# Designing an antibody Fv against an H-NS family protein

The target is an H-NS histone family protein from Rhodobacterales. The site combines charged helical surfaces with neighbouring loops.

Target sequence: MDIDLKQYSRSELLELTKQIDETMENKLKQNMKNALAEMVEVAKKHDVPFADVIEFYERKNRKKPAQVGLTYTNPNDPSQTWTGKGRRPAWVLEMLREGMTYDDMLT

Starting Fv: VH: QVQLVQSGAEVKKPGSSVKVSCKASGYTFDIFAISWVRQAPGQGLEWIGGIIVKYDITNYNAKFQGRVTITVDKSTTTAYMELSSLRSEDTAVYFCARQPPHRTGRHMTVWGQGTTVTVSS VL: DIQMTQSPSSLSASVGDRVTITCKASQSIFDYLAWYQQKPGKAPKFLIYAASNLGSGVPDRFSGSGSGTDFTLTISSLQPEDFATYFCQQHLDDPLTFGQGTKLEIK

Modelled complex:
């Protein structure tokens, strides 16, 4: 990288940081769009509708059990965590009843 | 303590725009999606559009034909819905609602109190 | 667009009655169906997702069933606080669509 940051004022550096953050968010969005397009083409190669592949994945993910040794965090209270070991905390059960999956709670 | 608080009632003239805010609190904002739903007086519920907060991915009901823009400000945990070129038939209560980010979870678990938008000449 | 048709449009019942409300989708939505309760002047209240999964804090007298195109909401023993309008909602495909509502009136 050949950018010389010393030639910019403090206010210009703050503006540059904002533009970098926005650019990184846009690149992530574009990467997700590209990945989706490739997944659609893979579904076509296997002669299945992409929507059916997504439904298949989502049904499996609803049934996916918690994994021991990972960290799960309550979306409604980040101070509450669980290791996937032992009895499920009440907040985990509450989140599952609202339609979240274990993967949604991984940190 | 999970809460969605919407901006106040609006009275607008035809042809103008309205921007409704929805302040989220008590939860990790970018894990969820947000939808906007409206209800005309004495009528049922109509989905306007939604946003997956983490990826800033929006999807709109084609009925609103590019008149709607849904955005989020992650730093203030606030969602916005702007509806332009208002008509009298846009008179409704507008709700924001929190959703899980998944297809099987696009139901709306936490709702804002609603914002009445009245469009009259 | 996937059309959701509820039946009946209105219903009168007594406290203690078993009540069944139906919802029919214009095409298969697998189990992607939610139910909501709405009282006059209030936001809808979430009851059920994925046809049969009760939300947190929803009384167990409420139940849902069905898959494909035909779904039911059942209240096993009607209580005075159950007077409301009930909506079904599909979320298989955009736009998300709601049934027209069923107004439950208590005799």
């Amino acid at each position: 990288m050949d950018i010389d940051l010393k030639q910019y004022s403090r206010s210009e550096l703050l503006e540059l940081t904002k533009q970098i953050d926005e650019t990184m968010e846009n690149k992530l969005k574009q990467n997700m769009k590209n990945a989706l397009a490739e997944m659609v083409e893979v579904a076509k190669k296997h002669d299945v509708p992409f929507a059916d592949v997504i439904e298949f994945y989502e049904r499996k993910n609803r049934k996916k059990p918690a994994q021991v040794g990972l960290t799960y965090t309550n979306p409604n209270d980040p101070s509450q965590t669980w290791t996937g070991k032992g009895r499920r905390p009440a907040w985990v059960l509450e989140m599952l009843r609202e339609g979240m999956t274990y993967d949604d709670m991984l940190t | 303590q999970v809460q969605l608080v919407q901006s106040g009632a609006e009275v607008k003239k035809p042809g103008s725009s309205v921007k409704v805010s929805c302040k989220a609190s008590g939860y990790t904002f970018d894990i969820f999606a947000i939808s906007w739903v409206r209800q005309a007086p004495g009528q049922g519920l109509e989905w306007i559009g939604g946003i997956i907060v983490k990826y800033d991915i929006t999807n709109y009901n084609a009925k609103f034909q590019g008149r709607v823009t849904i955005t989020v400000d992650k730093s203030t945990t606030t969602a916005y819905m702007e509806l332009s070129s208002l008509r009298s038939e846009d008179t409704a209560v507008y709700f924001c609602a929190r959703q899980p980010p998944h297809r099987t979870g696009r139901h709306m678990t936490v709702w804002g109190q609603g914002t009445t938008v009245t469009v009259s000449s | 667009d996937i059309q959701m048709t509820q039946s009946p449009s209105s219903l009168s019942a007594s406290v203690g009655d078993r009540v069944t409300i139906t919802c029919k989708a214009s095409q298969s939505i697998f189990d992607y169906l939610a139910w909501y309760q709405q009282k006059p002047g209030k936001a809808p209240k979430f009851l059920i997702y994925a046809a049969s999964n009760l939300g947190s804090g929803v009384p167990d007298r409420f139940s849902g069933s069905g898959s494909g195109t035909d779904f039911t909401l059942t209240i096993s023993s009607l209580q005075p606080e159950d007077f409301a309008t009930y909506f079904c909602q599909q979320h298989l495909d955009d736009p998300l669509t709601f049934g027209q509502g069923t107004k439950l009136e208590i005799k």

All structures and binding effects here come from structure-based prediction, and none is measured. Numbering runs sequentially along each chain. Binder residues are labelled heavy or light, and unlabelled residues belong to the target. Each design is compared with the baseline, the best one so far, and its swaps carry forward only if it takes over.

## Around Glu98 and the heavy CDR3 loop

The first design pairs heavy Arg98→Asn with light Tyr49→Ser. The arginine hydrogen-bonds to Asn76 and salt-bridges Glu98, while the framework tyrosine lies against Arg97 to Gly99 and bonds to the Leu96 backbone. Predicted binding is sharply reduced, and no reliable complex emerges. The shorter side chains probably cannot reach this patch, though either could be responsible.

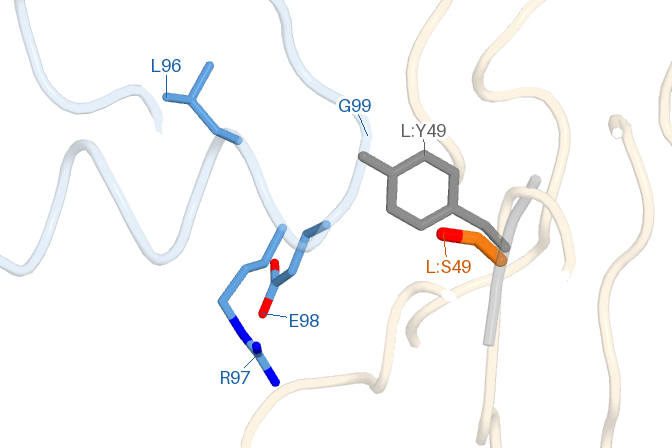
Light Tyr49→Ser beside Leu96 to Gly99, with the old side chain gray, the new one orange and the target blue. The close-ups each come from a single predicted structure, whose polar contacts are dashed; the description keeps to bonds found in a majority of the models.

Heavy His102→Ser and Thr104→His replace a histidine that touches Thr101 and bonds to Asp104, and a threonine resting on Glu58. Predicted binding is essentially unchanged, so the baseline stays. The serine only grazes the target, while the new histidine keeps the Glu58 contact and may compensate.

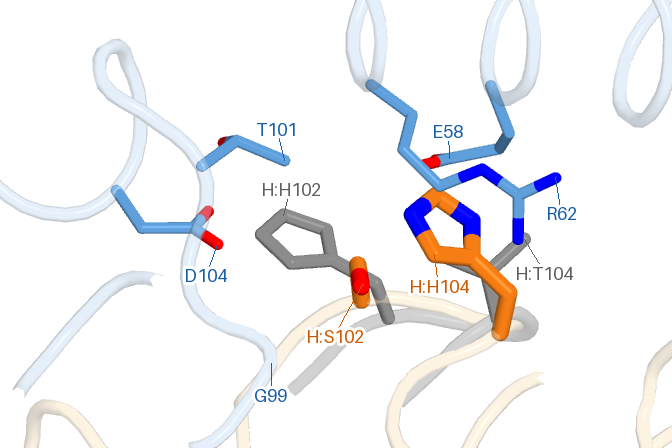
Heavy His102→Ser and Thr104→His near Glu58, Thr101 and Asp104.

Next come heavy Tyr27→Asn in CDR1 and light Ser56→Asn in CDR2. The tyrosine contacts Asn76, and the serine skims Glu94 and Arg97. The pair is predicted to be neutral and is not kept. Heavy Asn27 meets Pro78 instead, while light Asn56 settles against Glu94 and Arg97 and bonds to the Glu94 backbone. A gain and a loss may cancel.

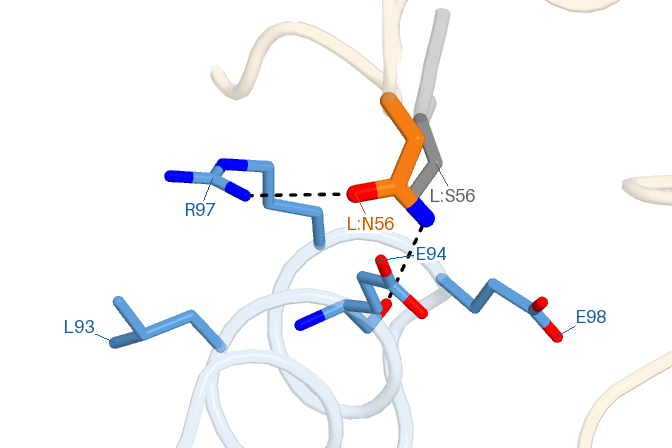
Light Ser56→Asn near Glu94 and Arg97.

Light Ser56→Asn is then combined with heavy Arg103→Ile, whose arginine brushes Ala51, Ile54 and Glu58. Predicted binding is improved, making this the baseline. The asparagine repeats its contacts, and heavy Ile103 leans on Ile54 while its backbone bonds to Glu58. Heavy Thr104 also gains a bond to Glu58. Closer seating against the helix plausibly helps, although neither swap is tested alone.

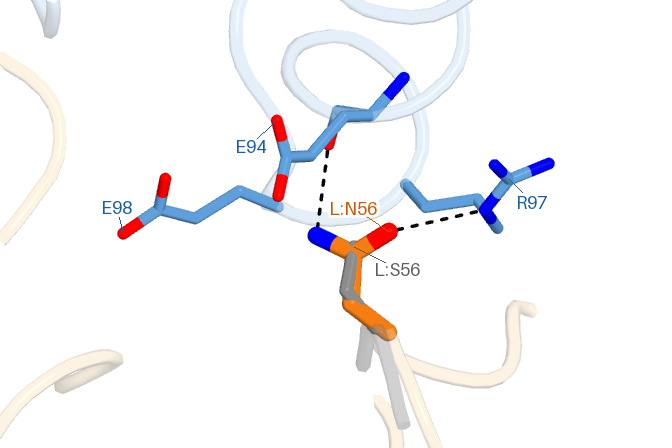
Light Ser56→Asn with Glu94, Arg97 and Glu98.

## The Pro75 and Met100 patch and its borders

In heavy CDR1, Ile31→Tyr and Phe32→Val alter residues that sit on Pro75, with the phenylalanine also reaching Met100. This design is far less likely to bind, by the model, which cannot place it confidently. Valine may leave a hydrophobic gap, or tyrosine may crowd the loop.

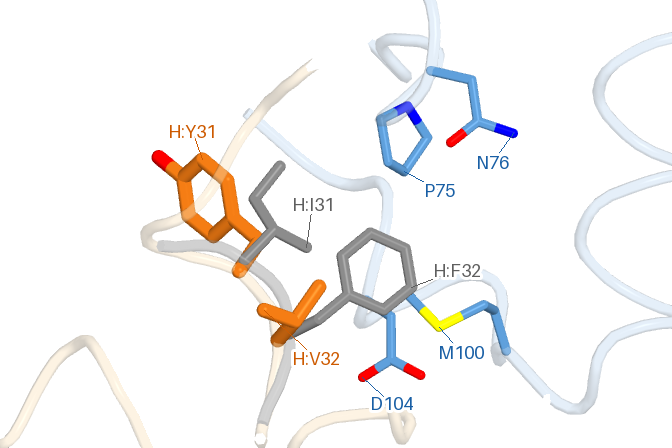
Heavy Ile31→Tyr and Phe32→Val overlaid on the baseline pose, near Pro75 and Met100.

Heavy His102→Ser with light Asn56→Ser removes a histidine contacting Glu58 and Asp104 and an asparagine bonded to Glu94. The predicted effect is negative. Neither serine keeps its predecessor's hydrogen bond, probably for lack of reach, and heavy Pro100 leaves Met100.

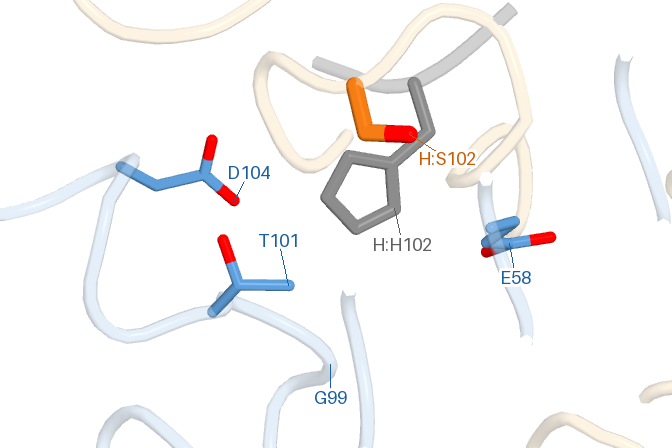
Heavy His102→Ser near Glu58 and Asp104.

Heavy Pro101→Leu and Thr109→Asp change CDR3 where the proline meets Met100 and Asp104 and the threonine meets Glu98. They are predicted to be strongly deleterious, leaving no dependable pose. Losing proline may loosen the loop, and aspartate could repel Glu98.

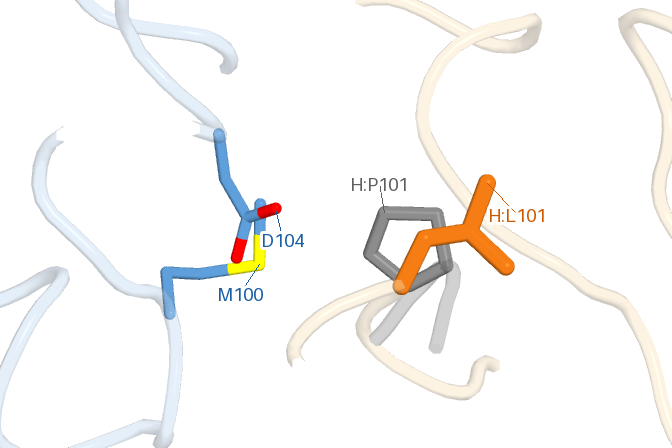
Heavy Pro101→Leu overlaid on the baseline pose, beside Met100 and Asp104.

Another design combines heavy Gly26→Ser with light Gly55→Arg and Asn56→Arg. The glycines lightly contact Asn76 and Arg97, respectively, and the asparagine holds the Glu94 backbone. Predicted binding is reduced. Heavy Ser26 bonds to Pro75 and light Arg55 salt-bridges Glu98, but the Glu94 bond disappears, as does the backbone pairing of heavy Thr28 with Pro75. The new contacts apparently fail to repay those losses.

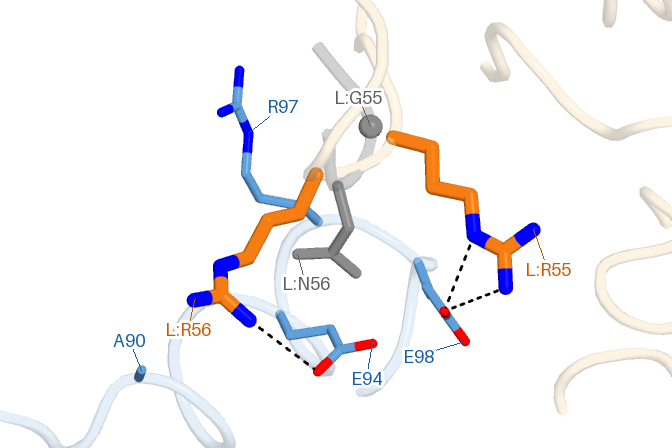
Light Gly55→Arg and Asn56→Arg near Glu94, Arg97 and Glu98.

With heavy Pro100→Thr and His102→Ser, the contacts at stake are the proline's with Met100 and the histidine's with Glu58 and Asp104. The model rates this design less likely to bind. Both replacements make only glancing contact, and heavy Ile103 and Thr104 lose bonds to Glu58, suggesting that the loop shifts.

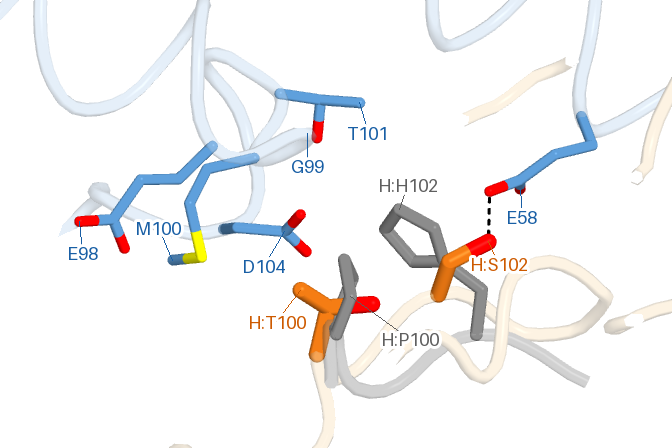
Heavy Pro100→Thr and His102→Ser near Glu58, Met100 and Asp104.

## The Glu55 helix and the loops facing it

Heavy Ile31→Lys and Ile103→His arrive with light Leu92→Tyr. The isoleucines touch Pro75 and Ile54, respectively, while the CDR3 leucine has no steady partner. The predicted effect is positive, and all three enter the baseline. Both heavy replacements preserve those contacts, and the lysine adds bonds to the Asp104 and Leu106 backbones. Light Tyr92 reaches Ala51 and Glu55 and bonds to Asp52. Adding polar bonds without sacrificing that packing is a likely explanation.

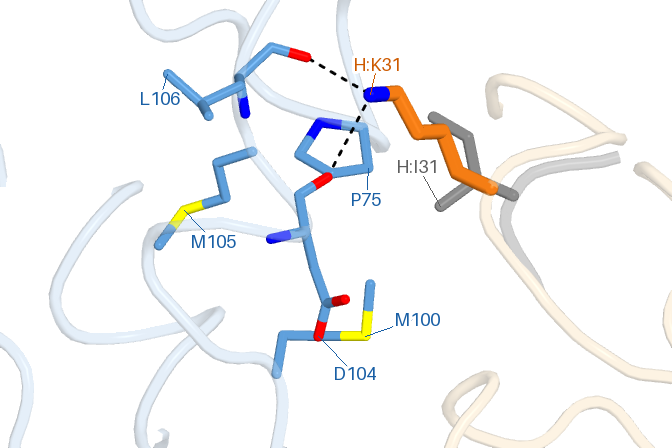
Heavy Ile31→Lys with Pro75, Asp104 and Leu106.

Heavy Pro100→Ala and light Asp93→Ile replace residues lying against Met100 and Ala51, respectively. The pair is predicted to be deleterious. Isoleucine retains Ala51, but alanine contacts Gly99 instead, and heavy Pro101 loses Asp104. As with threonine, the missing proline ring may cost both shape and packing.

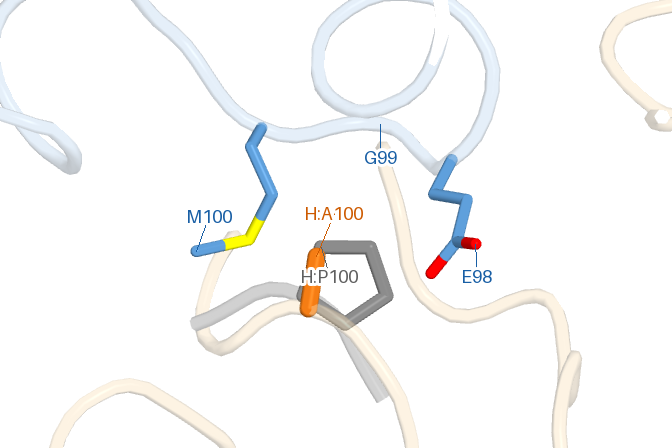
Heavy Pro100→Ala beside Gly99 and Met100.

Heavy His102→Ser and light Asn56→Ser recur on this baseline, where the old residues still bond to Asp104 and Glu94. Predicted binding is greatly reduced. Both serines hardly engage, and heavy His103 abandons Ile54 and Glu58 for Asp104. That rearrangement may explain why the same swaps cost more here.

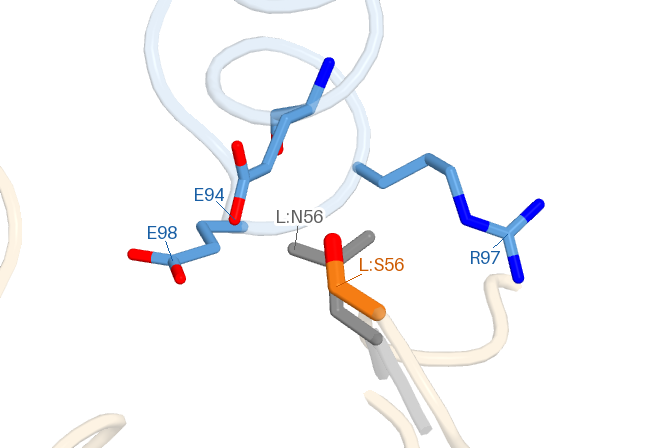
Light Asn56→Ser near Glu94, Arg97 and Glu98.

## Between Glu58, Arg62 and Gly99

Heavy Thr104→Gly accompanies light Tyr49→Trp. The threonine touches Glu55 and bonds to Glu58 through both side chain and backbone, while the tyrosine contacts Leu96 to Gly99. The combination is predicted to be beneficial and becomes the baseline. Glycine keeps the backbone bond. Tryptophan spans Arg62, Glu98 and Gly99 and bonds to the Arg97 backbone, while heavy His102 gains Met100 and Thr101. The larger ring may bridge the two surfaces as glycine lets the loop settle.

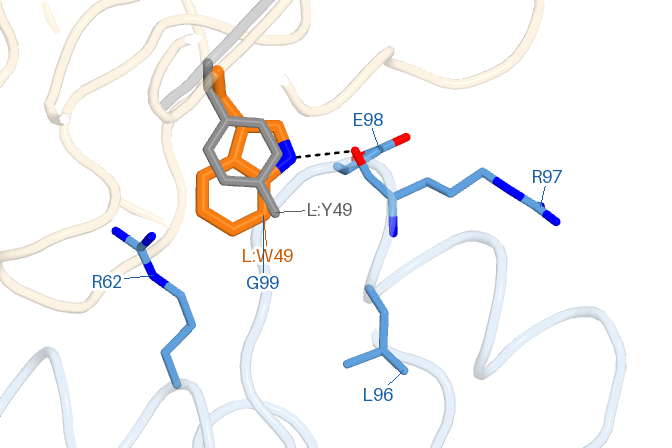
Light Tyr49→Trp with Arg62 and Leu96 to Gly99.

In light CDR2, Ala50→Gln and Leu54→Asp change residues that just reach Arg62 and Arg97, respectively. Predicted binding is reduced. The replacements remain peripheral, so local contacts explain little, though heavy CDR2 loses packing against Leu28 and Met32.

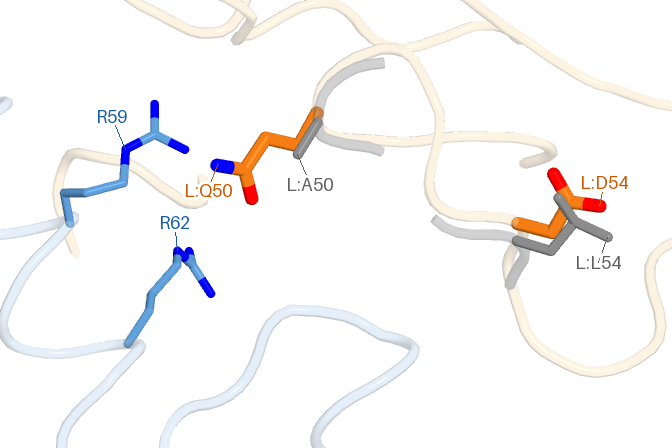
Light Ala50→Gln and Leu54→Asp, shown with Arg59 and Arg62.

Heavy Arg98→Glu and Gly104→Val affect the arginine's links to Asn76 and Glu98 and the glycine's backbone bond to Glu58. The predicted effect is strongly negative, with no trustworthy placement. Charge reversal beside Glu98 is a likely cause, and valine may also strain the loop.

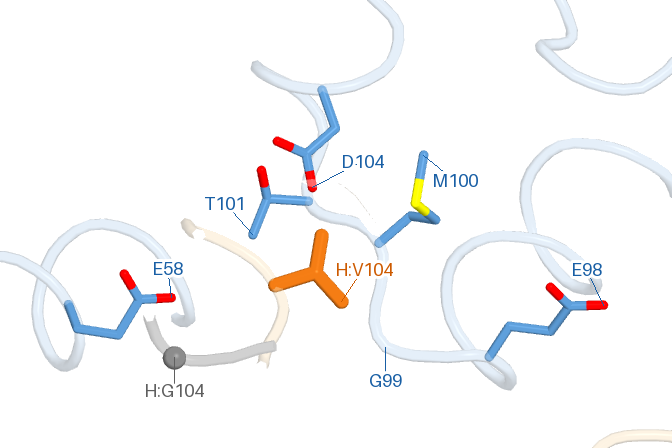
Heavy Gly104→Val overlaid on the baseline pose, with Glu58, Glu98 and Gly99.

Heavy His102→Arg and His103→Tyr join light Asn56→Arg. Beforehand, heavy His102 contacts Met100, Thr101 and Asp104, heavy His103 touches Ile54, and the asparagine bonds to Glu94. The design is less likely to bind, by the model. Tyrosine keeps Ile54, heavy Arg102 salt-bridges Glu58 and Asp104, and light Arg56 salt-bridges Glu94. However, the histidine's Met100 packing and the Glu94 backbone bond are gone. The new charge pairs may gain little after shedding their water.

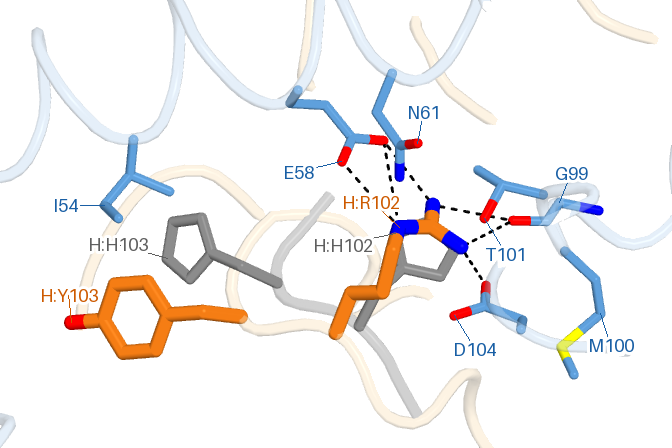
Heavy His102→Arg and His103→Tyr near Ile54, Glu58 and Asp104.

## The whole interface

The best design carries heavy Ile31→Lys, Arg103→His and Thr104→Gly with light Tyr49→Trp, Ser56→Asn and Leu92→Tyr. Its predicted binding is much improved over the start, with moderate confidence in the modelled interface.

Final Fv: VH: QVQLVQSGAEVKKPGSSVKVSCKASGYTFDKFAISWVRQAPGQGLEWIGGIIVKYDITNYNAKFQGRVTITVDKSTTTAYMELSSLRSEDTAVYFCARQPPHHGGRHMTVWGQGTTVTVSS VL: DIQMTQSPSSLSASVGDRVTITCKASQSIFDYLAWYQQKPGKAPKFLIWAASNLGNGVPDRFSGSGSGTDFTLTISSLQPEDFATYFCQQHYDDPLTFGQGTKLEIK

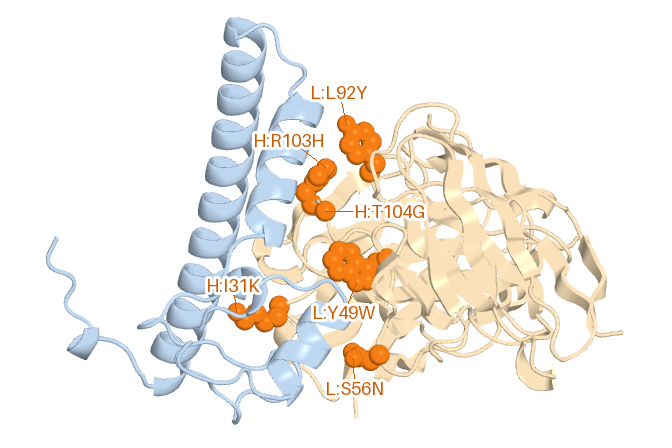
The final complex, with the target pale blue, the binder pale orange and side chains changed from the start as orange spheres.

Because the swaps come in groups, single-position preferences are inferences. At the centre, the predictions favor a positive heavy Arg98 facing Glu98, rigid heavy Pro100 and Pro101 against Met100, and heavy His102 reaching Asp104. Around Pro75, they favor keeping aromatic heavy Phe32 and the heavy Thr28 backbone pairing, with heavy Lys31 supplying both packing and a polar tip.

Along the helix, they favor isoleucine or histidine at heavy 103 against Ile54, and a heavy 104 backbone that can bond to Glu58. On the light chain, they favor a large aromatic at 49 and asparagine at 56, while light Asp31 pairs with Arg59 and Arg62. Light Tyr92 is less certain, since its contacts do not persist in the final model.

The predictions argue against shrinking these anchors, replacing the heavy CDR3 prolines, placing acids beside Glu98, or trading backbone hydrogen bonds for extra arginine salt bridges.